The target was a Zn-dependent protease from Actinomycetes.

Target sequence: MMEQRYETYERARLFFELRDPAEAARILEPLAEEQPGNRTVIELLGRAYFHSAQLSRAEETFRRLVDLDPCNAWAHEVLARTLERQSRPGEAEPFRKLALAMGGKTAY

Starting minibinder: SSELEEKKIEKKILEILLEKVKKKLEALENSGDDSEATKEDMAQKKELIAAIKHELRIVSREIAELES

Structure prediction before any mutation:
Amino acid sequence: MMEQRYETYERARLFFELRDPAEAARILEPLAEEQPGNRTVIELLGRAYFHSAQLSRAEETFRRLVDLDPCNAWAHEVLARTLERQSRPGEAEPFRKLALAMGGKTAY
Amino acid sequence: SSELEEKKIEKKILEILLEKVKKKLEALENSGDDSEATKEDMAQKKELIAAIKHELRIVSREIAELES
């Protein structure tokens, strides 16, 4: 059971690194459901949605990450970016400002 | 929508974030946990609260200017 969850996460990470984020997201969805507080799983799922252009799902996932970890500058930045890609820059603005205030800059 | 409406949306988002972070800080303060990890977590939340209040002051001034 615990080894199965680890193996499932690593398989998703492999698909993500091999540039198949849609498959990574499919693998991660049940894992994130089972572990709603697992920041590592939620982060990769959000990235998988973002890079597969599932922007509404990416937004929802990154909002969960901000709620779990509000001092995470990266989480604010990727949420802002996700909103900008949806042509909602006004809604992105506070998250972008707070990410900058916390000194955050990361790769998506 | 208008610039004013966009600033009002920004302000509302900041107000919601402020209340959420304040609640998390209060929970930490009431936990009785004096570990160095918890003290650092509290310090980070206090800094975030200050950043949100700073942005709230700016956006509130911008709204007032647009309404005048």
């Amino acid at each position: 059971m615990m080894e199965q969850r680890y193996e499932t996460y690593e398989r998703a990470r492999l698909f993500f690194e091999l540039r198949d984020p849609a498959e990574a997201a499919r693998i991660l969805e049940p894992l994130a459901e089972e572990q709603p507080g697992n920041r590592t799983v939620i982060e990769l799922l959000g990235r998988a949605y973002f890079h597969s252009a599932q922007l509404s799902r990416a937004e929802e996932t990154f909002r969960r990450l901000v709620d779990l970890d509000p001092c995470n500058a990266w989480a604010h930045e990727v949420l802002a970016r996700t909103l900008e890609r949806q042509s909602r820059p006004g809604e992105a603005e506070p998250f972008r400002k707070l990410a900058l205030a916390m000194g955050g800059k990361t790769a998506y | 929508s208008s610039e004013l409406e966009e600033k009002k949306i920004e302000k509302k988002i900041l107000e919601i974030l402020l209340e959420k972070v304040k609640k998390k800080l209060e929970a930490l303060e009431n936990s009785g946990d004096d570990s160095e990890a918890t003290k650092e977590d509290m310090a980070q939340k206090k800094e975030l609260i200050a950043a949100i209040k700073h942005e709230l002051r700016i956006v509130s001034r911008e709204i007032a200017e647009l309404e005048s």

Every structure and binding outcome described here was predicted by computation, not measured.

## Variant 1: I13V/A51F

On the binder's first helix, Ile13 rested against the target's Glu91, Pro94 and Phe95. On its second, Ala51 only grazed target Leu98 and Ala101. I13V/A51F vs. the running best, here the starting design: much weaker predicted binding.

Val13 lost target Glu91, while Phe51 lay against target Lys97, Leu98 and Ala101. Binder Leu14 came away from target Leu98, and binder Glu55 traded its packing against target Lys97 for a salt bridge. The new ring may have disturbed its neighbours, although the two mutations' effects could not be separated.

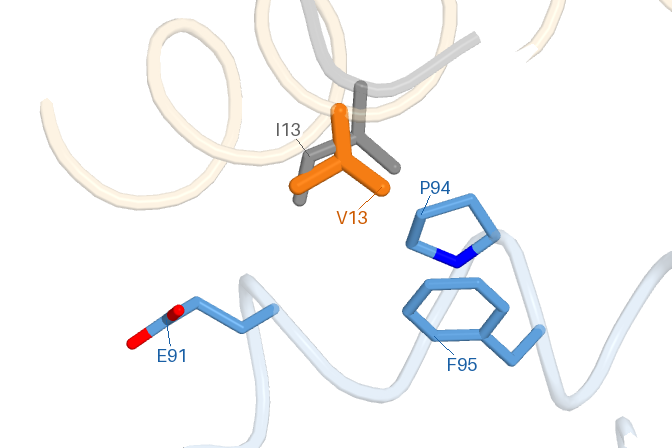
I13V, with the old side chain in gray, the new one in orange, and target Glu91, Pro94 and Phe95 in blue. Dashes in these pictures mark polar contacts in a single prediction; some don't hold up in repeat predictions, and the text doesn't count them.

## Variant 2: L17V/A51R

Binder Leu17 sat against target Phe95, and binder Ala51 lay at the fringe of target Leu98 and Ala101. Set against the running best, the L17V/A51R variant was predicted to be far inferior.

No reliable bound arrangement emerged. Valine may have been too short to cover target Phe95, or arginine may have brought an unwelcome charge to a nonpolar patch.

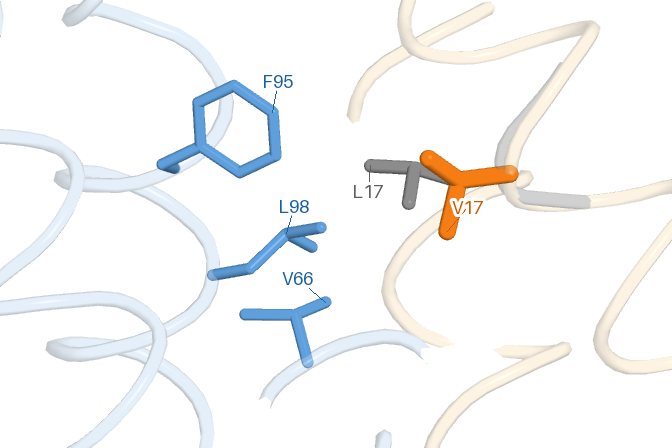
L17V laid onto the earlier design's pose, with target Val66, Phe95 and Leu98.

## Variant 3: L48I

Leu48, on the binder's second helix, touched target Pro70, Cys71 and Met102. In the prediction, L48I appeared to compromise binding severely.

The binder could no longer be placed with confidence. Isoleucine matches leucine in size and greasiness but branches closer to the backbone, so this site probably depended on shape as well as hydrophobicity.

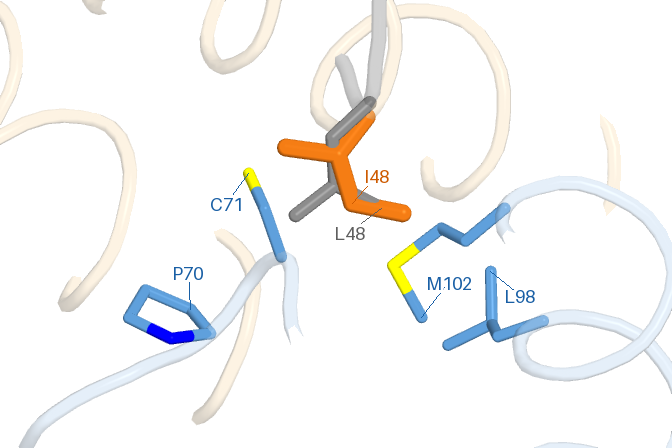
L48I beside target Pro70, Cys71, Leu98 and Met102.

## Variant 4: D34N

Asp34 sat in a binder loop and made no lasting contact with the target. Predicted affinity after D34N: essentially unchanged.

Asn34 stayed clear of the target too, which likely explains why removing the charge mattered so little. The mutation was not kept.

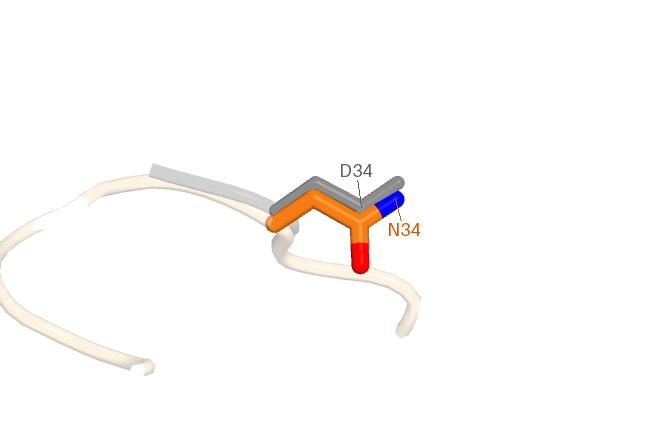
D34N, with no target residue near enough to be drawn.

## Variant 5: V21Y

Val21, on the binder's first helix, leaned on target Pro70. V21Y vs. the running best: weaker modelled binding.

Tyr21 hydrogen-bonded to target Asp67, and the binder's Gln44, Lys45 and Glu47 found new contacts nearby. However, binder Lys24 lost its hold on target Asp67 and Pro70, and binder Leu14 left target Leu98. Making room for the ring seems to have cost more than the new contacts returned.

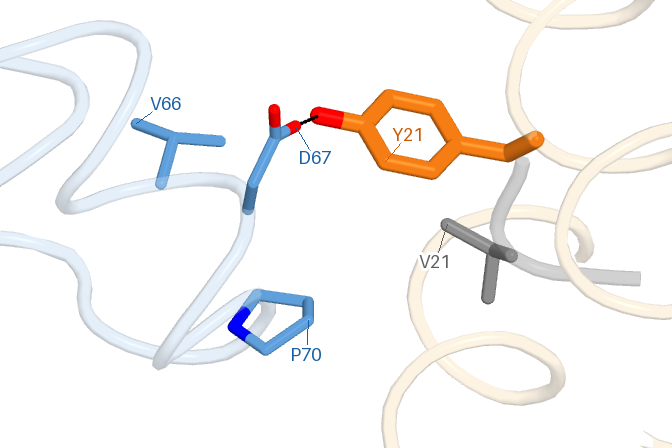
V21Y with target Val66, Asp67 and Pro70.

## Variant 6: K24Y

Binder Lys24 donated a hydrogen bond to the backbone of target Asp67 and lay along target Pro70. When the K24Y variant was compared with the running best, its computed binding was far inferior.

The prediction settled on no dependable complex. Lysine offers a flexible carbon chain with a polar tip, and a rigid tyrosine ring may have been unable to fill both roles.

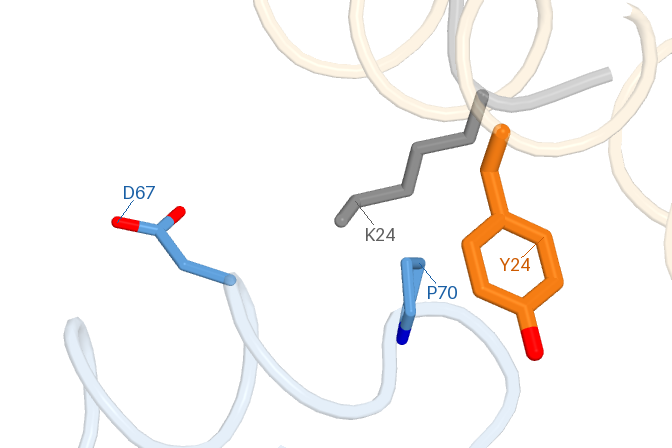
K24Y next to target Asp67 and Pro70.

## Variant 7: K12A/E55F

Binder Lys12 had no regular partner on the target, while Glu55, on the binder's second helix, rested against target Lys97. Together, K12A/E55F appeared to compromise predicted binding badly.

Without a trustworthy bound structure, contacts could not explain the drop or assign it to either mutation. Even a residue away from the interface can matter, for instance by stabilizing its own helix.

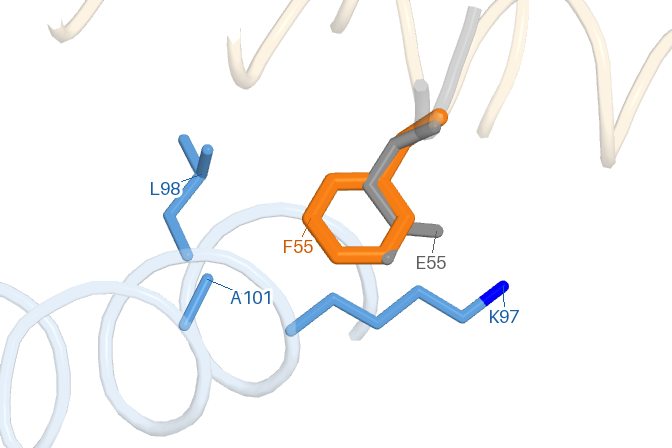
E55F with target Lys97, Leu98 and Ala101.

## Variant 8: A51V/E55W

This pair enlarged binder Ala51, which skimmed target Leu98 and Ala101, and binder Glu55, which touched target Lys97. Expected affinity after A51V/E55W: greatly reduced.

Val51 met target Ala101 and Trp55 stayed on target Lys97, but binder Leu14 lost target Leu98. The added bulk may have propped the first helix away from that leucine while covering little new surface.

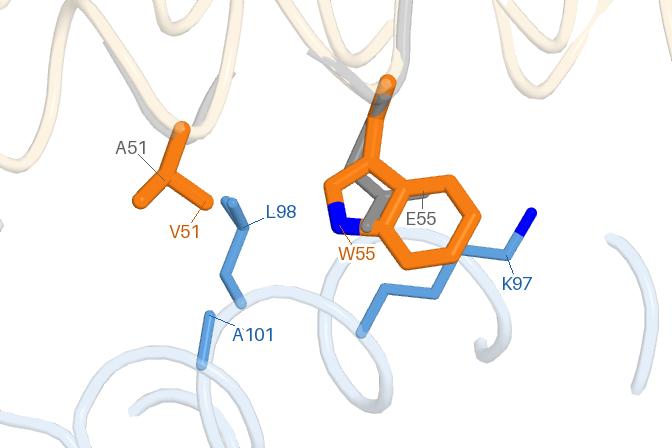
A51V/E55W alongside target Lys97, Leu98 and Ala101.

## Variant 9: E10L

Glu10, on the binder's first helix, lay against target Glu93 and Pro94 and formed a salt bridge with target Lys97. E10L vs. the running best: far weaker in the prediction.

No convincing binding mode was found. Leucine cannot form that salt bridge, and removing the negative charge may also have left binder Lys7 more exposed to repulsion from nearby target Lys97.

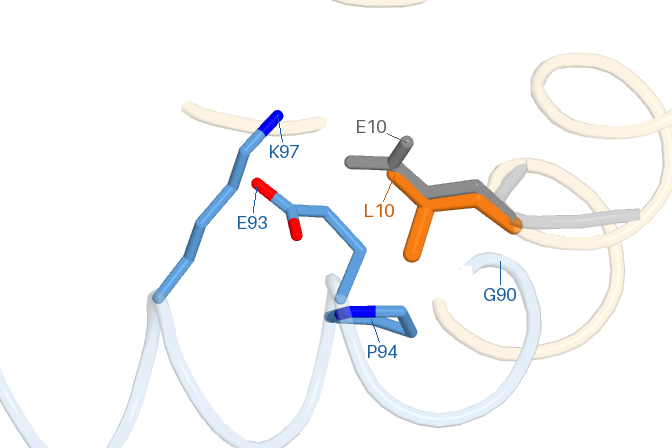
E10L laid onto the earlier design's pose, with target Gly90, Glu93, Pro94 and Lys97.

## Variant 10: E10Q/K20A

Binder Glu10 and Lys20 formed salt bridges with target Lys97 and Asp67, respectively. Set beside the running best, the E10Q/K20A variant had far inferior modelled binding.

Its position on the target was uncertain. Glutamine keeps roughly the shape of glutamate without the charge, and alanine removes both reach and charge. Losing both ion pairs is a plausible cause, though the share of each is unknown.

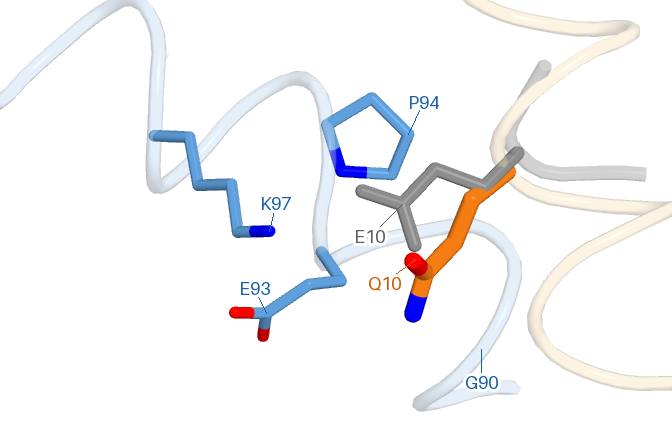
E10Q near target Gly90, Glu93, Pro94 and Lys97.

## Variant 11: K45G

Lys45, on the binder's second helix, only brushed target Cys71. By computation, K45G appeared to compromise binding heavily.

The complex was poorly defined, and so light a contact hardly accounts for that. Glycine makes a backbone flexible and tends to destabilize helices, so it may have loosened the stretch carrying binder Leu48.

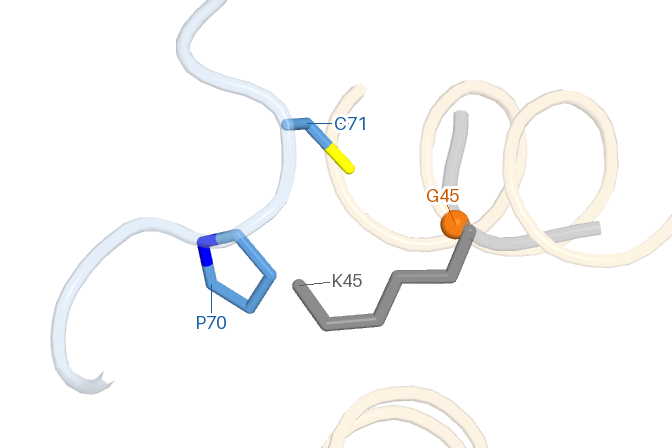
K45G with target Pro70 and Cys71.

## Variant 12: I13M/L14F

Binder Ile13 touched target Glu91, Pro94 and Phe95, and its neighbour Leu14 touched target Pro94 and Leu98. Predicted affinity after I13M/L14F: sharply reduced.

There was no reliable pose to inspect. Reshaping two adjacent side chains may have crowded the fit around target Pro94, but the result could not be pinned on either mutation alone.

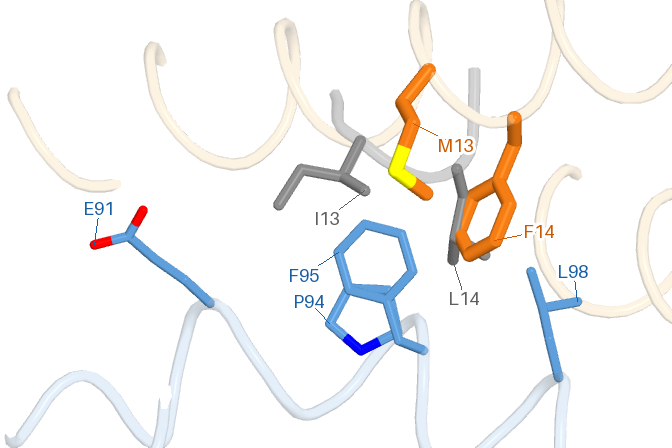
I13M/L14F with target Glu91, Pro94, Phe95 and Leu98.

## Variant 13: I13Y

Here the only change was to binder Ile13, seated among target Glu91, Pro94 and Phe95. I13Y vs. the running best: much weaker computed binding.

The binder found no clear seat on the target. A large ring with a polar tip was probably more than this spot could hold, suggesting a preference for a compact nonpolar side chain.

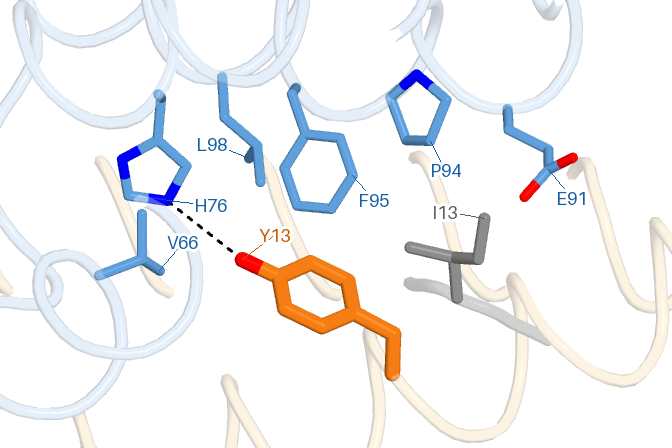
I13Y among target Val66, His76, Glu91, Pro94, Phe95 and Leu98.

## Variant 14: K45L

Binder Lys45, with its glancing contact on target Cys71, became leucine. The K45L variant was set against the running best, and its predicted binding was superior, making it the new running best.

Leu45 packed against target Cys71. Leucine favors helices and offers a nonpolar surface suited to this part of the target's loop. Glycine does neither, which may explain the opposite outcomes at this position.

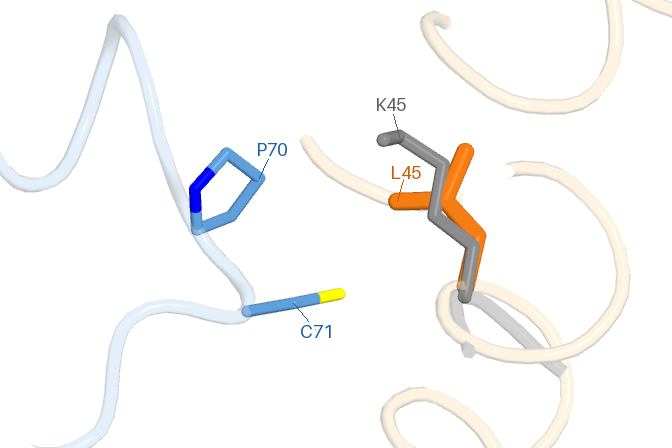
K45L with target Pro70 and Cys71.

## Variant 15: E6Q/L14F

In the binder carrying K45L, Glu6 touched target Gly90, and Leu14 touched target Pro94 and Leu98. In the model, E6Q/L14F appeared to boost binding, and both mutations were carried forward.

Gln6 remained on target Gly90, Phe14 spanned target Pro94, Lys97 and Leu98, and binder Leu48 gained target Leu98. The ring probably covered the target helix more fully, while glutamine may have eased repulsion near target Glu91 and Glu93. Neither was tested alone. L14F had fared badly alongside I13M and before K45L, so its surroundings seemed to matter.

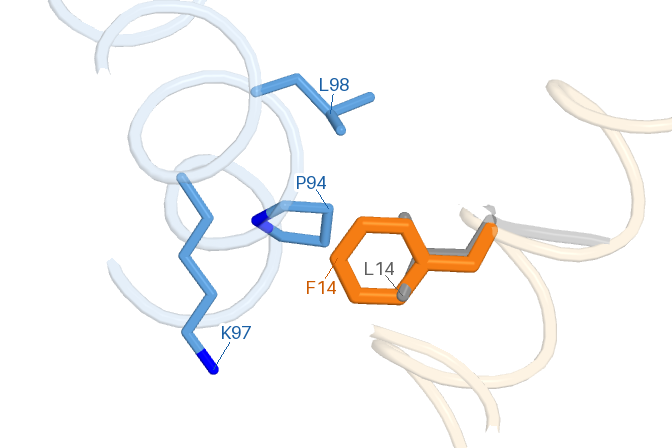
L14F beside target Pro94, Lys97 and Leu98.

## Variant 16: I13V/A51F

The first pair of mutations returned on the updated binder, where Ile13 still touched target Glu91, Pro94 and Phe95, and Ala51 still grazed target Leu98 and Ala101. Modelled affinity after I13V/A51F: about the same, so the running best stood.

Again Val13 gave up target Glu91, and Phe51 covered target Lys97, Leu98 and Ala101. Binder Ile9 reached target Gly90, and binder Glu55 formed a salt bridge with target Lys97. In exchange, binder Phe14 lost target Leu98, and binder Leu45 and Leu48 lost target Cys71. Gains and losses may have cancelled here, although the same pair had been very costly in the starting design.

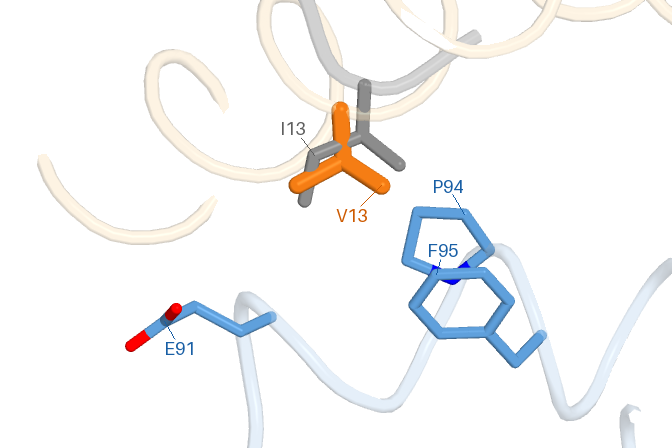
I13V with target Glu91, Pro94 and Phe95.

## Variant 17: F14E/Q44Y

Binder Phe14 covered target Pro94, Lys97 and Leu98, and binder Gln44 rested on target Cys71. F14E/Q44Y vs. the running best: far weaker expected binding.

No credible complex was predicted. Burying a charged glutamate in a largely nonpolar contact is the likelier problem, even with target Lys97 nearby, but the bulky Tyr44 could have contributed.

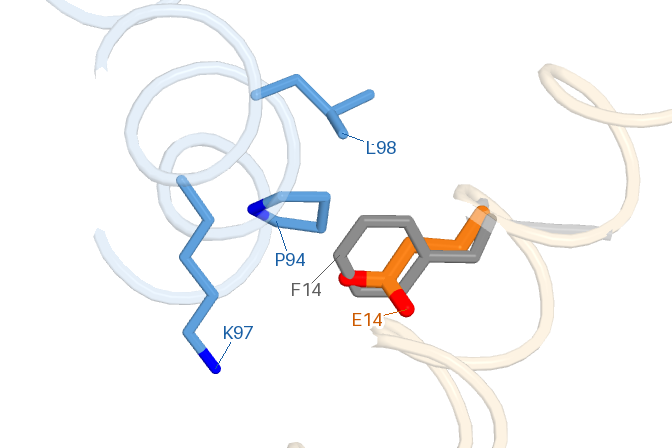
F14E laid onto the earlier design's pose, with target Pro94, Lys97 and Leu98.

## Variant 18: K20H/L48W

Binder Lys20 formed a salt bridge with target Asp67, while binder Leu48 sat against target Pro70, Cys71 and Leu98. Compared with the running best, the K20H/L48W variant was computed to bind far less well.

His20 hydrogen-bonded to target Asp67 and touched target Pro70. Trp48 hydrogen-bonded to the backbone of target Cys71 and reached target Asn72, Ala73, His76 and Met102. Binder Val21 gained target Pro70, while binder Ile13 lost target Glu91. The new contacts apparently did not make up for what was given up, including the salt bridge and leucine's fit between target Pro70 and Leu98.

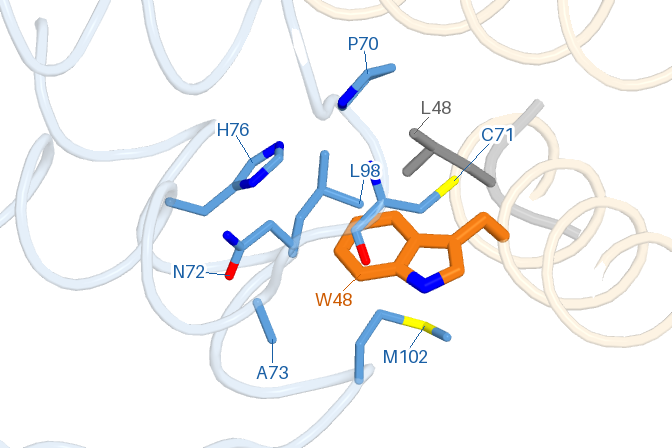
L48W among target Pro70, Cys71, Asn72, Ala73, His76, Leu98 and Met102.

## Variant 19: I13V/E55F

Binder Ile13 lay on target Glu91, Pro94 and Phe95, and binder Glu55 on target Lys97. I13V/E55F appeared to boost predicted binding, and the variant became the running best.

Val13 kept target Pro94 and Phe95, while Phe55 spread across target Lys97, Leu98 and Ala101. Binder Ile9 gained target Gly90, and binder Leu45 gained target Pro70. Broader nonpolar coverage is a plausible reason, though the gain belongs to the pair. E55F had done poorly with K12A in the starting design, so either its partner or the intervening mutations likely made the difference.

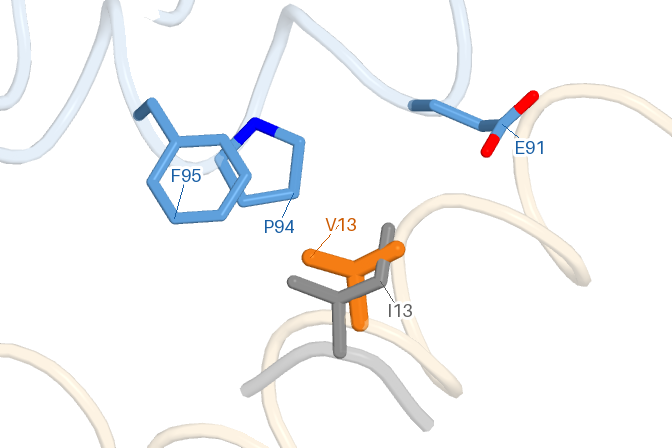
I13V alongside target Glu91, Pro94 and Phe95.

## What the target favored

The best design overall carried E6Q/I13V/L14F/K45L/E55F. It had a confidently modelled interface and was predicted to bind far better than the starting design.

Final sequence: SSELEQKKIEKKVFEILLEKVKKKLEALENSGDDSEATKEDMAQLKELIAAIKHFLRIVSREIAELES

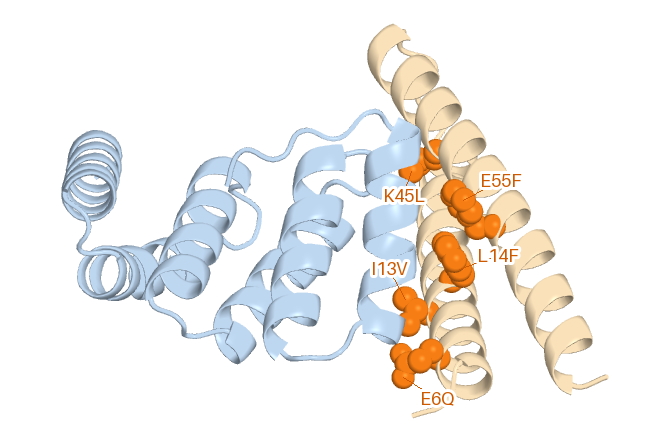
The whole final complex, with the target in pale blue, the binder in pale orange, and side chains that differ from the start as orange spheres.

The predictions favored a nonpolar binder face over the target's Pro94, Phe95, Leu98 and Ala101. The binder's first helix supplied a compact valine or isoleucine at 13, phenylalanine at 14 and leucine at 17, and its second added Ile52 and Phe55. Leucines at binder positions 45 and 48 suited the target's Pro70 and Cys71 loop, with binder Gln44 alongside. Of the retained mutations, only K45L showed its predicted benefit alone, and both phenylalanines arrived in pairs whose outcome depended on context.

Around that core, the favored designs kept their charges matched: binder Glu10 with target Lys97, and binder Lys20 with target Asp67. At the edges of the final interface, binder Lys24 lay on target Pro70, binder Ile9 touched target Gly90 and Glu91, and binder Gln6 hydrogen-bonded to the backbone of target Gly90.

Single mutations in the binder argued against leucine at 10, tyrosine at 13, 21 or 24, glycine at 45 and isoleucine at 48. Paired mutations cautioned, less directly, against a charge at 14, a shorter side chain at 17, losing the lysine at 20, and tryptophan at 48 or 55. No variant that enlarged Ala51 came out ahead. Overall, the predictions favored extending nonpolar coverage where it fitted, while leaving the salt bridges and the central packing intact.